# A minibinder on the helices and loops of a phage related protein

The starting design is an 81-residue minibinder with three helices. It meets its target, a phage related protein from Hyphomicrobiales, mainly through its second helix and the long loop leading into it. None of these binders has been made or assayed; all structures and binding effects are computed.

Target sequence, possibly a single domain of the protein: MLKIAHLLKIIDAYRIATGLTDSSVSTYVFNSGKRICNLRKGRGIEVKTFNHAFYWFSDHWPEGVQWPSDIPRPSLKEESVPLSTKALKQQHQQPGRVYGTDSRTN

Starting binder: MDEKLRRLARKDLRMIEYYRDDETDFDEEDLRNLLADFKRFLRRNPEYRDLSGEEIDEFLSYMRREIRRRFRELRRRRRRQ

Folding the sequences together gives this model.
Amino acid sequence: MLKIAHLLKIIDAYRIATGLTDSSVSTYVFNSGKRICNLRKGRGIEVKTFNHAFYWFSDHWPEGVQWPSDIPRPSLKEESVPLSTKALKQQHQQPGRVYGTDSRTN
Amino acid sequence: MDEKLRRLARKDLRMIEYYRDDETDFDEEDLRNLLADFKRFLRRNPEYRDLSGEEIDEFLSYMRREIRRRFRELRRRRRRQ
């Protein structure tokens, strides 16, 4: 289960790799330059905004920089999203239709 | 403006487009800090070391204008809550 402390660890690693300040990172991620500062002060954050932040960092992680190994990385890679599992289960038995609507054949 | 700087500008402006949450408190202090970070990045990165101070100032002026425009647009979209 991800917690605020995990997010702050990601933020710190991103800042070290990029040289950006809390304000700049907060602006990119939350469109608000004060959000990270407020998190460090112990203010809460909505779950949707919290999840958004992890996806943002995963999508914009600096090339060649290790993602912290103790924190699950959300799937940035479209190919690792198991979308096709749902599509396969819902695929109707149509003549000539294949069940190979596997997710990653975009 | 130098083509390297045009590419950097497009990349950074796209990063601002991803989030549409309820309330933003983005202000001129935040803009100033962001532009300072851009300047620092350009000064440290060997890829951009051939840029003159004038070219960097032109880029920063462009980014200031575009970021202000982007946040005005984001605020307009959020008002429909």

The binder's M15, I16, Y18 and Y19 cover a largely aromatic patch formed by target Y28, F30, H52, W56 and H60. Its second helix runs alongside target residues 19 to 28, and F71 reaches from its third helix to target T27 and N31. Each trial changes the running best, initially this design.

## The binder's loop and second helix

In trial 1, changing Y to N at position 19 sharply lowers predicted binding. The tyrosine lies against target F30, N31, T49 and H52 and hydrogen-bonds to T49. With asparagine, the binder cannot be placed reliably. The short amide probably cannot cover the surface that the ring spans.

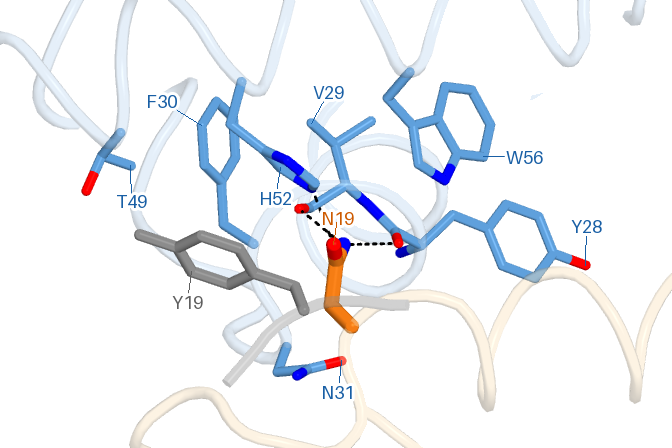
Y to N at position 19 near target F30, N31, T49 and H52, with the old side chain gray, the new one orange and target residues blue. Throughout, dashed lines are the polar contacts of just the one model drawn; the text counts only contacts that most of the models share.

Versus the running best, trial 2, D to L at position 30, is predicted to bind far worse. The aspartate sits against target G33, hydrogen-bonds to its backbone and forms a salt bridge with target K34. Leucine can make neither polar interaction, which may be why the binding geometry becomes uncertain.

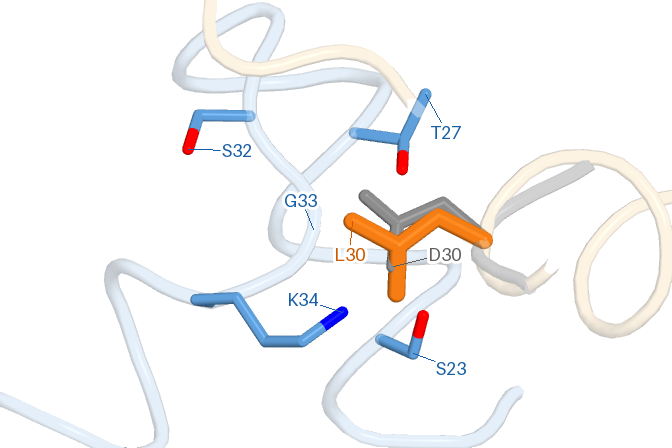
D to L at position 30, overlaid on the earlier pose, near target G33 and K34.

Trial 3 changes Y to H at position 18, and predicted binding worsens. The tyrosine rests against target W56 and H60, whereas histidine keeps no lasting contact. Its smaller, more polar ring seems a poorer partner for these aromatic residues.

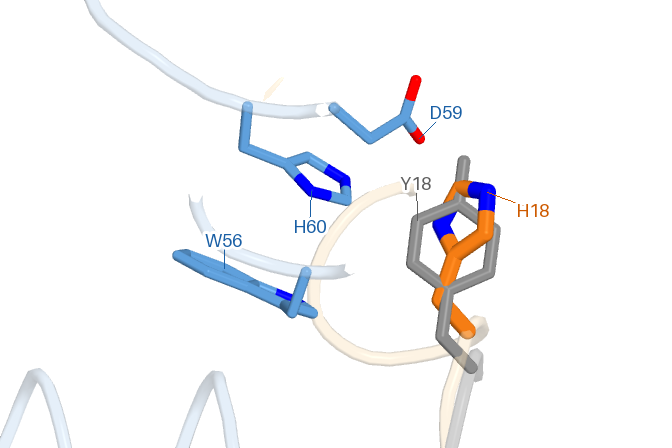
Y to H at position 18 near target W56 and H60.

If Y becomes Q at position 19, as in trial 4, predicted binding drops steeply. Glutamine is longer than asparagine, yet the binder again has no dependable placement. An amide alone apparently cannot replace the ring between target F30 and H52.

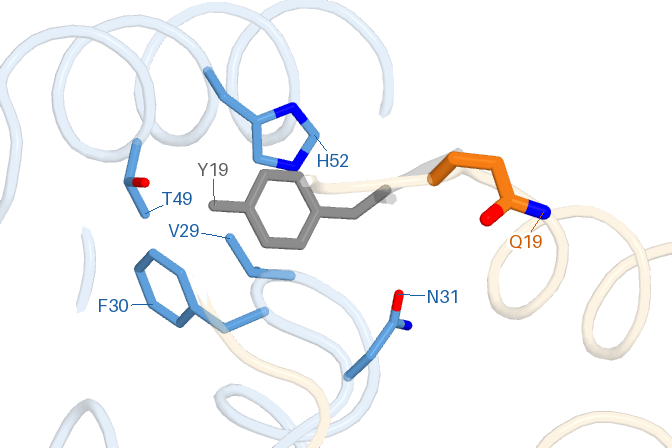
Y to Q at position 19, overlaid on the earlier pose, near target F30, T49 and H52.

Trial 5 combines D to T at position 21, L to Y at position 34 and F to L at position 71, and is predicted to bind far worse than the running best. The original residues supply, respectively, a salt bridge to target K48, packing against target S24 and Y28, and contact with target T27 and N31. The variant's position is unresolved, and the loss cannot be assigned to one change.

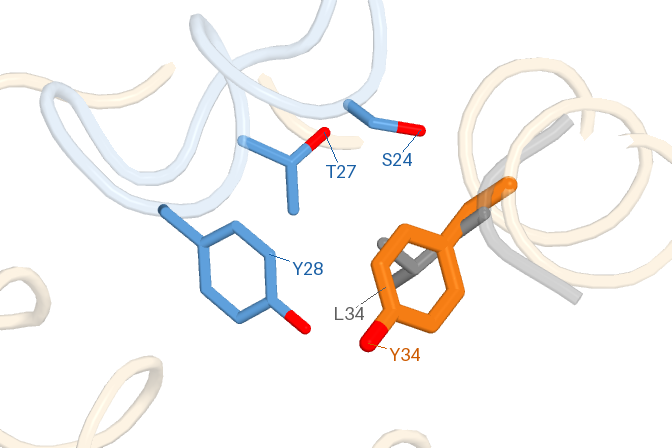
L to Y at position 34, overlaid on the earlier pose, near target S24, T27 and Y28.

The change in trial 6 is N to T at position 33, and computed binding weakens. Both side chains touch target S23, so the local contact does not explain the result. Farther away, binder Y18 loses contact with target W56.

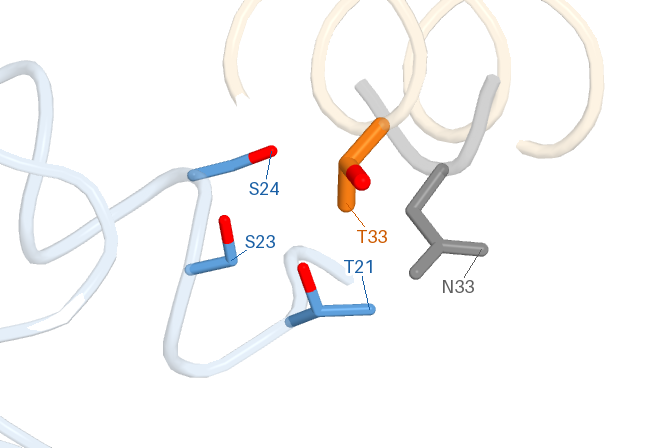
N to T at position 33 near target S23.

With D to R at position 30, R to G at position 44 and F to H at position 71, trial 7 sends predicted binding far down. No trustworthy arrangement emerges. Arginine at 30 replaces the acidic partner of target K34 with a like charge. Binder R44 only grazes target G19, but glycine may loosen its helix, and histidine replaces the phenyl ring beside target T27. Any of these could contribute.

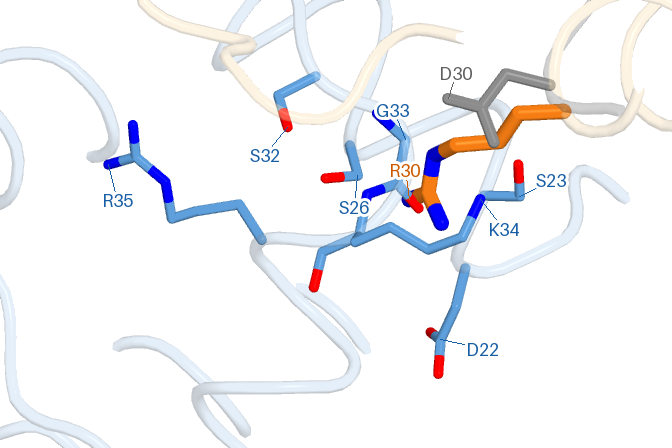
D to R at position 30, overlaid on the earlier pose, near target G33, K34 and R35.

Against the running best, L to D at position 34 in trial 8 is expected to bind much worse. Leucine nestles against target S24 and Y28; with aspartate, the docking becomes doubtful. Burying a charge beside the target's tyrosine ring is probably costly.

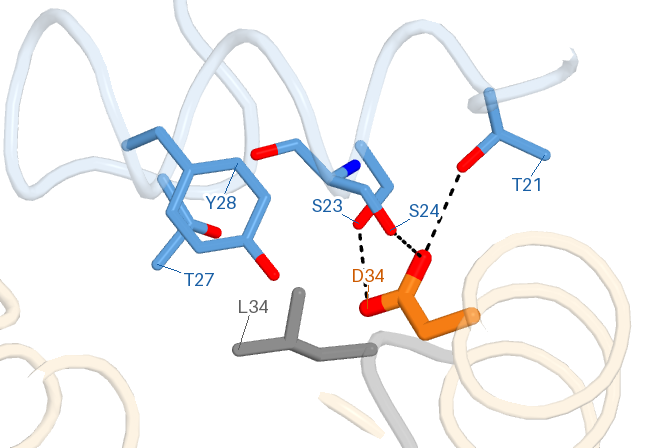
L to D at position 34 near target S24 and Y28.

## Around target T27, Y28 and N31

Trial 9 brings D to G at position 22, F to I at position 71 and L to F at position 74, and predicted binding worsens greatly. Position 22 has no persistent target contact before or after. Isoleucine loses the phenylalanine's contact with target T27 and N31, and position 74 no longer brushes N31. The loss at 71 is a plausible cause, though it is not isolated here.

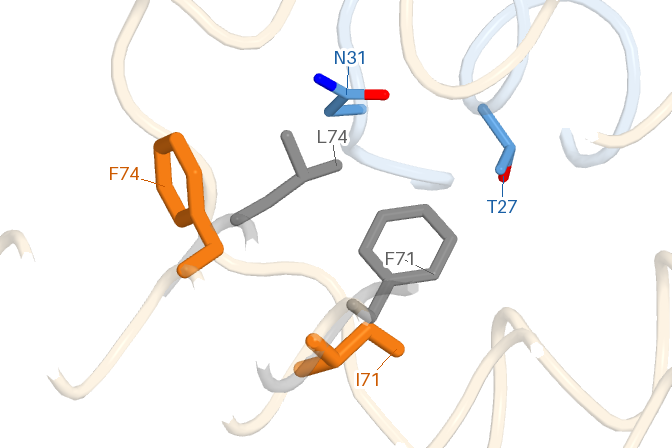
F to I at position 71 and L to F at position 74 near target T27 and N31.

If F becomes H at position 71 alone, as in trial 10, predicted binding falls a long way. Histidine leaves target T27 and only skims N31, suggesting that this spot prefers a larger, nonpolar ring.

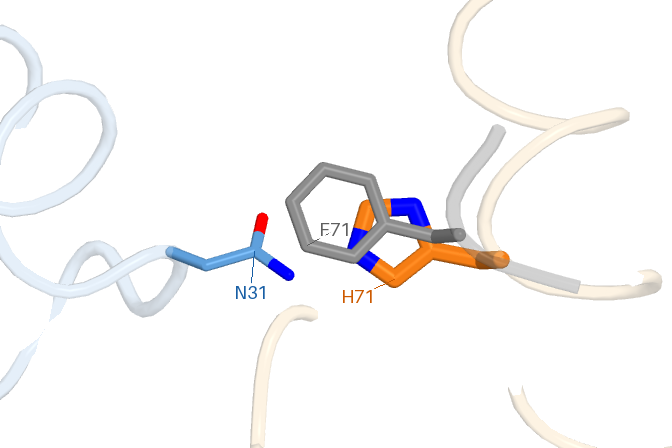
F to H at position 71 near target N31, with the old binder overlaid on the new pose.

Compared with the running best, trial 11, I to Q at position 16, is predicted to bind worse. Glutamine keeps both the contact with target Y28 and the backbone hydrogen bond to target N31. Elsewhere, binder E23 gains a salt bridge to target R35 and binder D25 gains backbone hydrogen bonds. However, binder D30 loses its bond to target G33, while binder D37 and F38 lose packing against target S24 and Y28. The branched, nonpolar isoleucine may help keep the second helix seated.

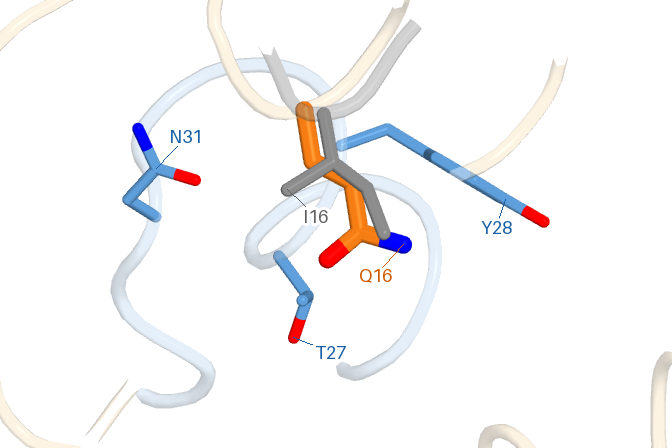
I to Q at position 16 near target Y28 and N31.

Trial 12 makes F to L at position 26, N to E at position 33 and L to I at position 34, and modelled binding worsens. Leucine still touches target T27, glutamate adds a hydrogen bond to target S23, and isoleucine trades target Y28 for T27. The binder shifts, gaining polar contacts along its loop, but its Y18 leaves target W56 and H60 and its D30 loses the bond to target G33. The new contacts apparently do not repay the losses.

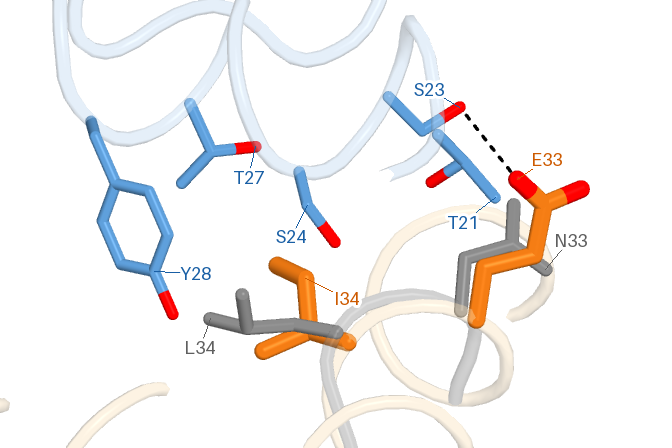
L to I at position 34 and N to E at position 33 near target S23, S24, T27 and Y28.

## The pocket at target T21 and the contact at N31

If D becomes N at position 37, as in trial 13, predicted binding plunges. The aspartate fits against target L20, T21 and S24, hydrogen-bonding to the T21 backbone and both hydroxyls. Asparagine leaves the binder without a clear placement. Though similar in size, it removes the charge and swaps an acceptor for a donor, probably a mismatch for this cluster of donors.

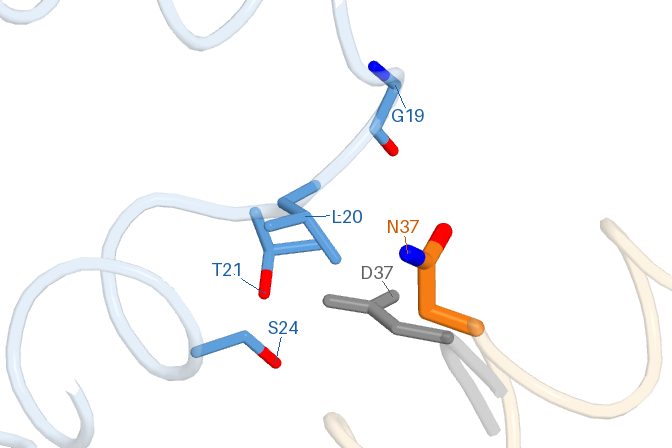
D to N at position 37, overlaid on the earlier pose, near target L20, T21 and S24.

Relative to the running best, F to Y at position 71 in trial 14 is computed to bind far worse. Tyrosine hydrogen-bonds to target N31 but loses T27. Binder D25 gains a bond to target S32, while binder M15, D30 and F38 lose interactions with target H60, G33 and Y28, respectively. Accommodating the hydroxyl seems to disturb the wider fit.

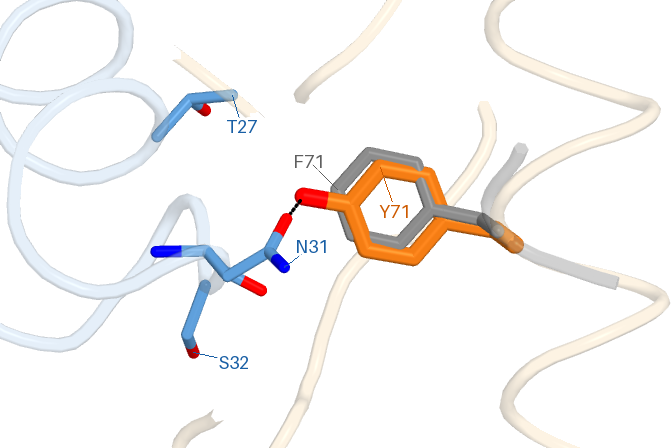
F to Y at position 71 near target T27 and N31, with the old binder overlaid on the new pose.

## The surface from target F30 to H52

Trial 15 joins Y to N at position 19, D to Y at position 21 and R to K at position 70, and predicted binding improves. The binder shifts. Its Y21 gives up the aspartate's salt bridge to lie against target K48, T49 and H52, with a backbone hydrogen bond to T49. Its N19 stays beside target F30 and N31 and hydrogen-bonds to N31 and the V29 backbone. Position 70 has no lasting contact either way.

Binder D22 also gains contact with target F30 and a salt bridge to R35, while binder Y18 and F38 lose their aromatic partners. Asparagine at 19 fares badly alone in trial 1, so the likely explanation is that Y21 takes over the ring's role, although no variant isolates it. All three changes carry forward in the new running best.

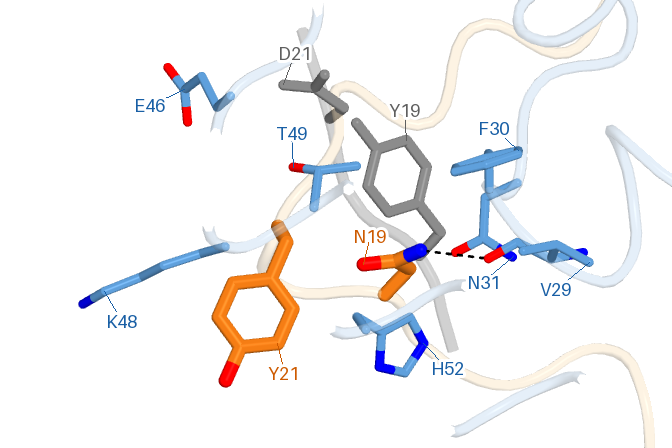
Y to N at position 19 and D to Y at position 21 near target V29, F30, N31, K48, T49 and H52.

If N then becomes D at position 19, as in trial 16, predicted binding drops sharply. Aspartate cannot donate a side-chain hydrogen bond to the backbone carbonyl of target V29, which may be why it loses its hold. The binder moves and makes some new hydrogen bonds, but its I16 leaves target Y28, its Y21 leaves target T49, and its D22 approaches the like charge of target E46.

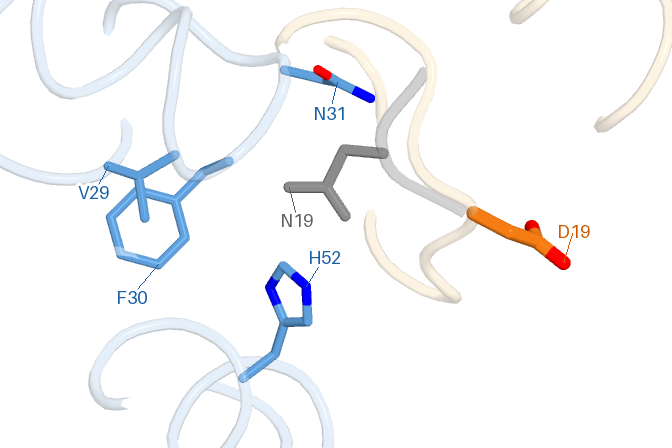
N to D at position 19 near target V29, F30 and N31.

## The second helix beside target K34 and T18

Versus the running best, E to D at position 29 in trial 17 is predicted to bind about equally well. The shorter side chain loses a salt bridge to target K34, and binder E17 comes near the like-charged target D59. That bridge appears dispensable, perhaps because other binder acids lie near K34. The change is not kept.

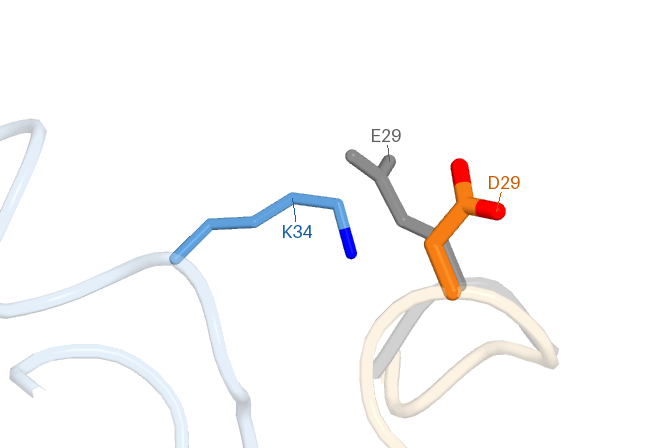
E to D at position 29 near target K34.

Trial 18 changes F to N at position 41, and predicted binding improves greatly. The phenylalanine has no steady partner on the target, whereas asparagine hydrogen-bonds to the backbone of target T18. Binder R40 also regains its bond to the target G19 backbone. A small polar side chain seems to suit this exposed main chain better than a bulky ring. The change is kept.

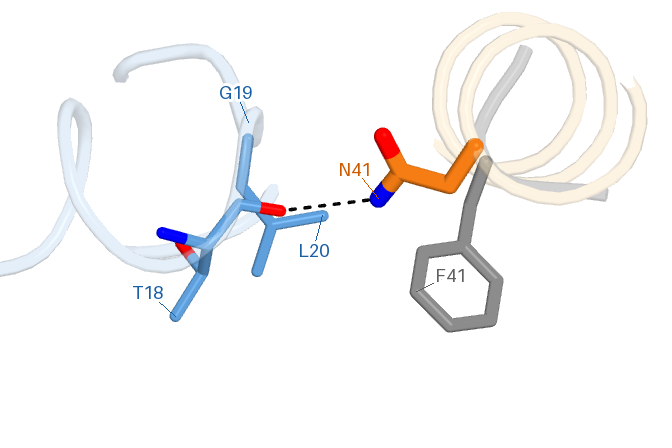
F to N at position 41 near target T18, G19 and L20.

## What the target asks of a binder

The best design overall carries N19, Y21, N41 and K70. Its interface is modelled with confidence, and it is predicted to bind far better than the start.

Final binder: MDEKLRRLARKDLRMIEYNRYDETDFDEEDLRNLLADFKRNLRRNPEYRDLSGEEIDEFLSYMRREIRRKFRELRRRRRRQ

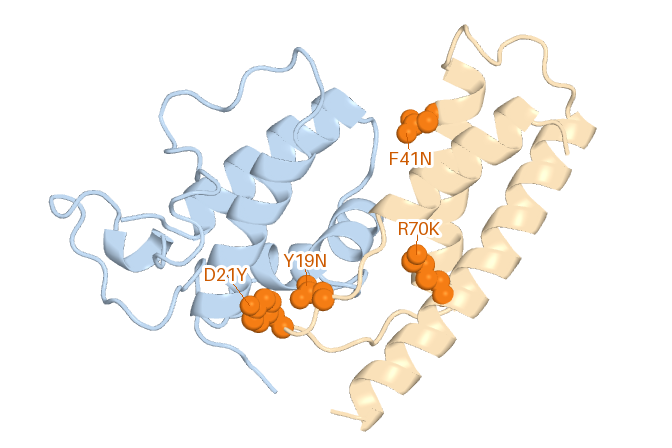
The final complex, with the target pale blue, the binder pale orange and side chains that differ from the start as orange spheres.

Along the binder's second helix, the predictions favor aspartate at 37 for target T21 and S24, aspartate at 30 for target G33 and K34, and asparagine at 41 for the target T18 backbone. They prefer asparagine to threonine at 33 and tolerate either acid at 29. Nonpolar side chains are favored at binder positions 16, 34 and 71: isoleucine by target Y28, leucine by S24 and phenylalanine by T27 and N31.

In the binder's loop, the predictions favor a tyrosine against target T49 and H52, supplied from position 19 or, in the better designs, from 21 with asparagine at 19. They disfavor removing that ring without a replacement, histidine at 18 in the starting pose, aspartate at 19 or 34, loss of the acid at 30 or 37, and a polar ring at 71. New hydrogen bonds are not expected to help when they come at the cost of the surrounding fit.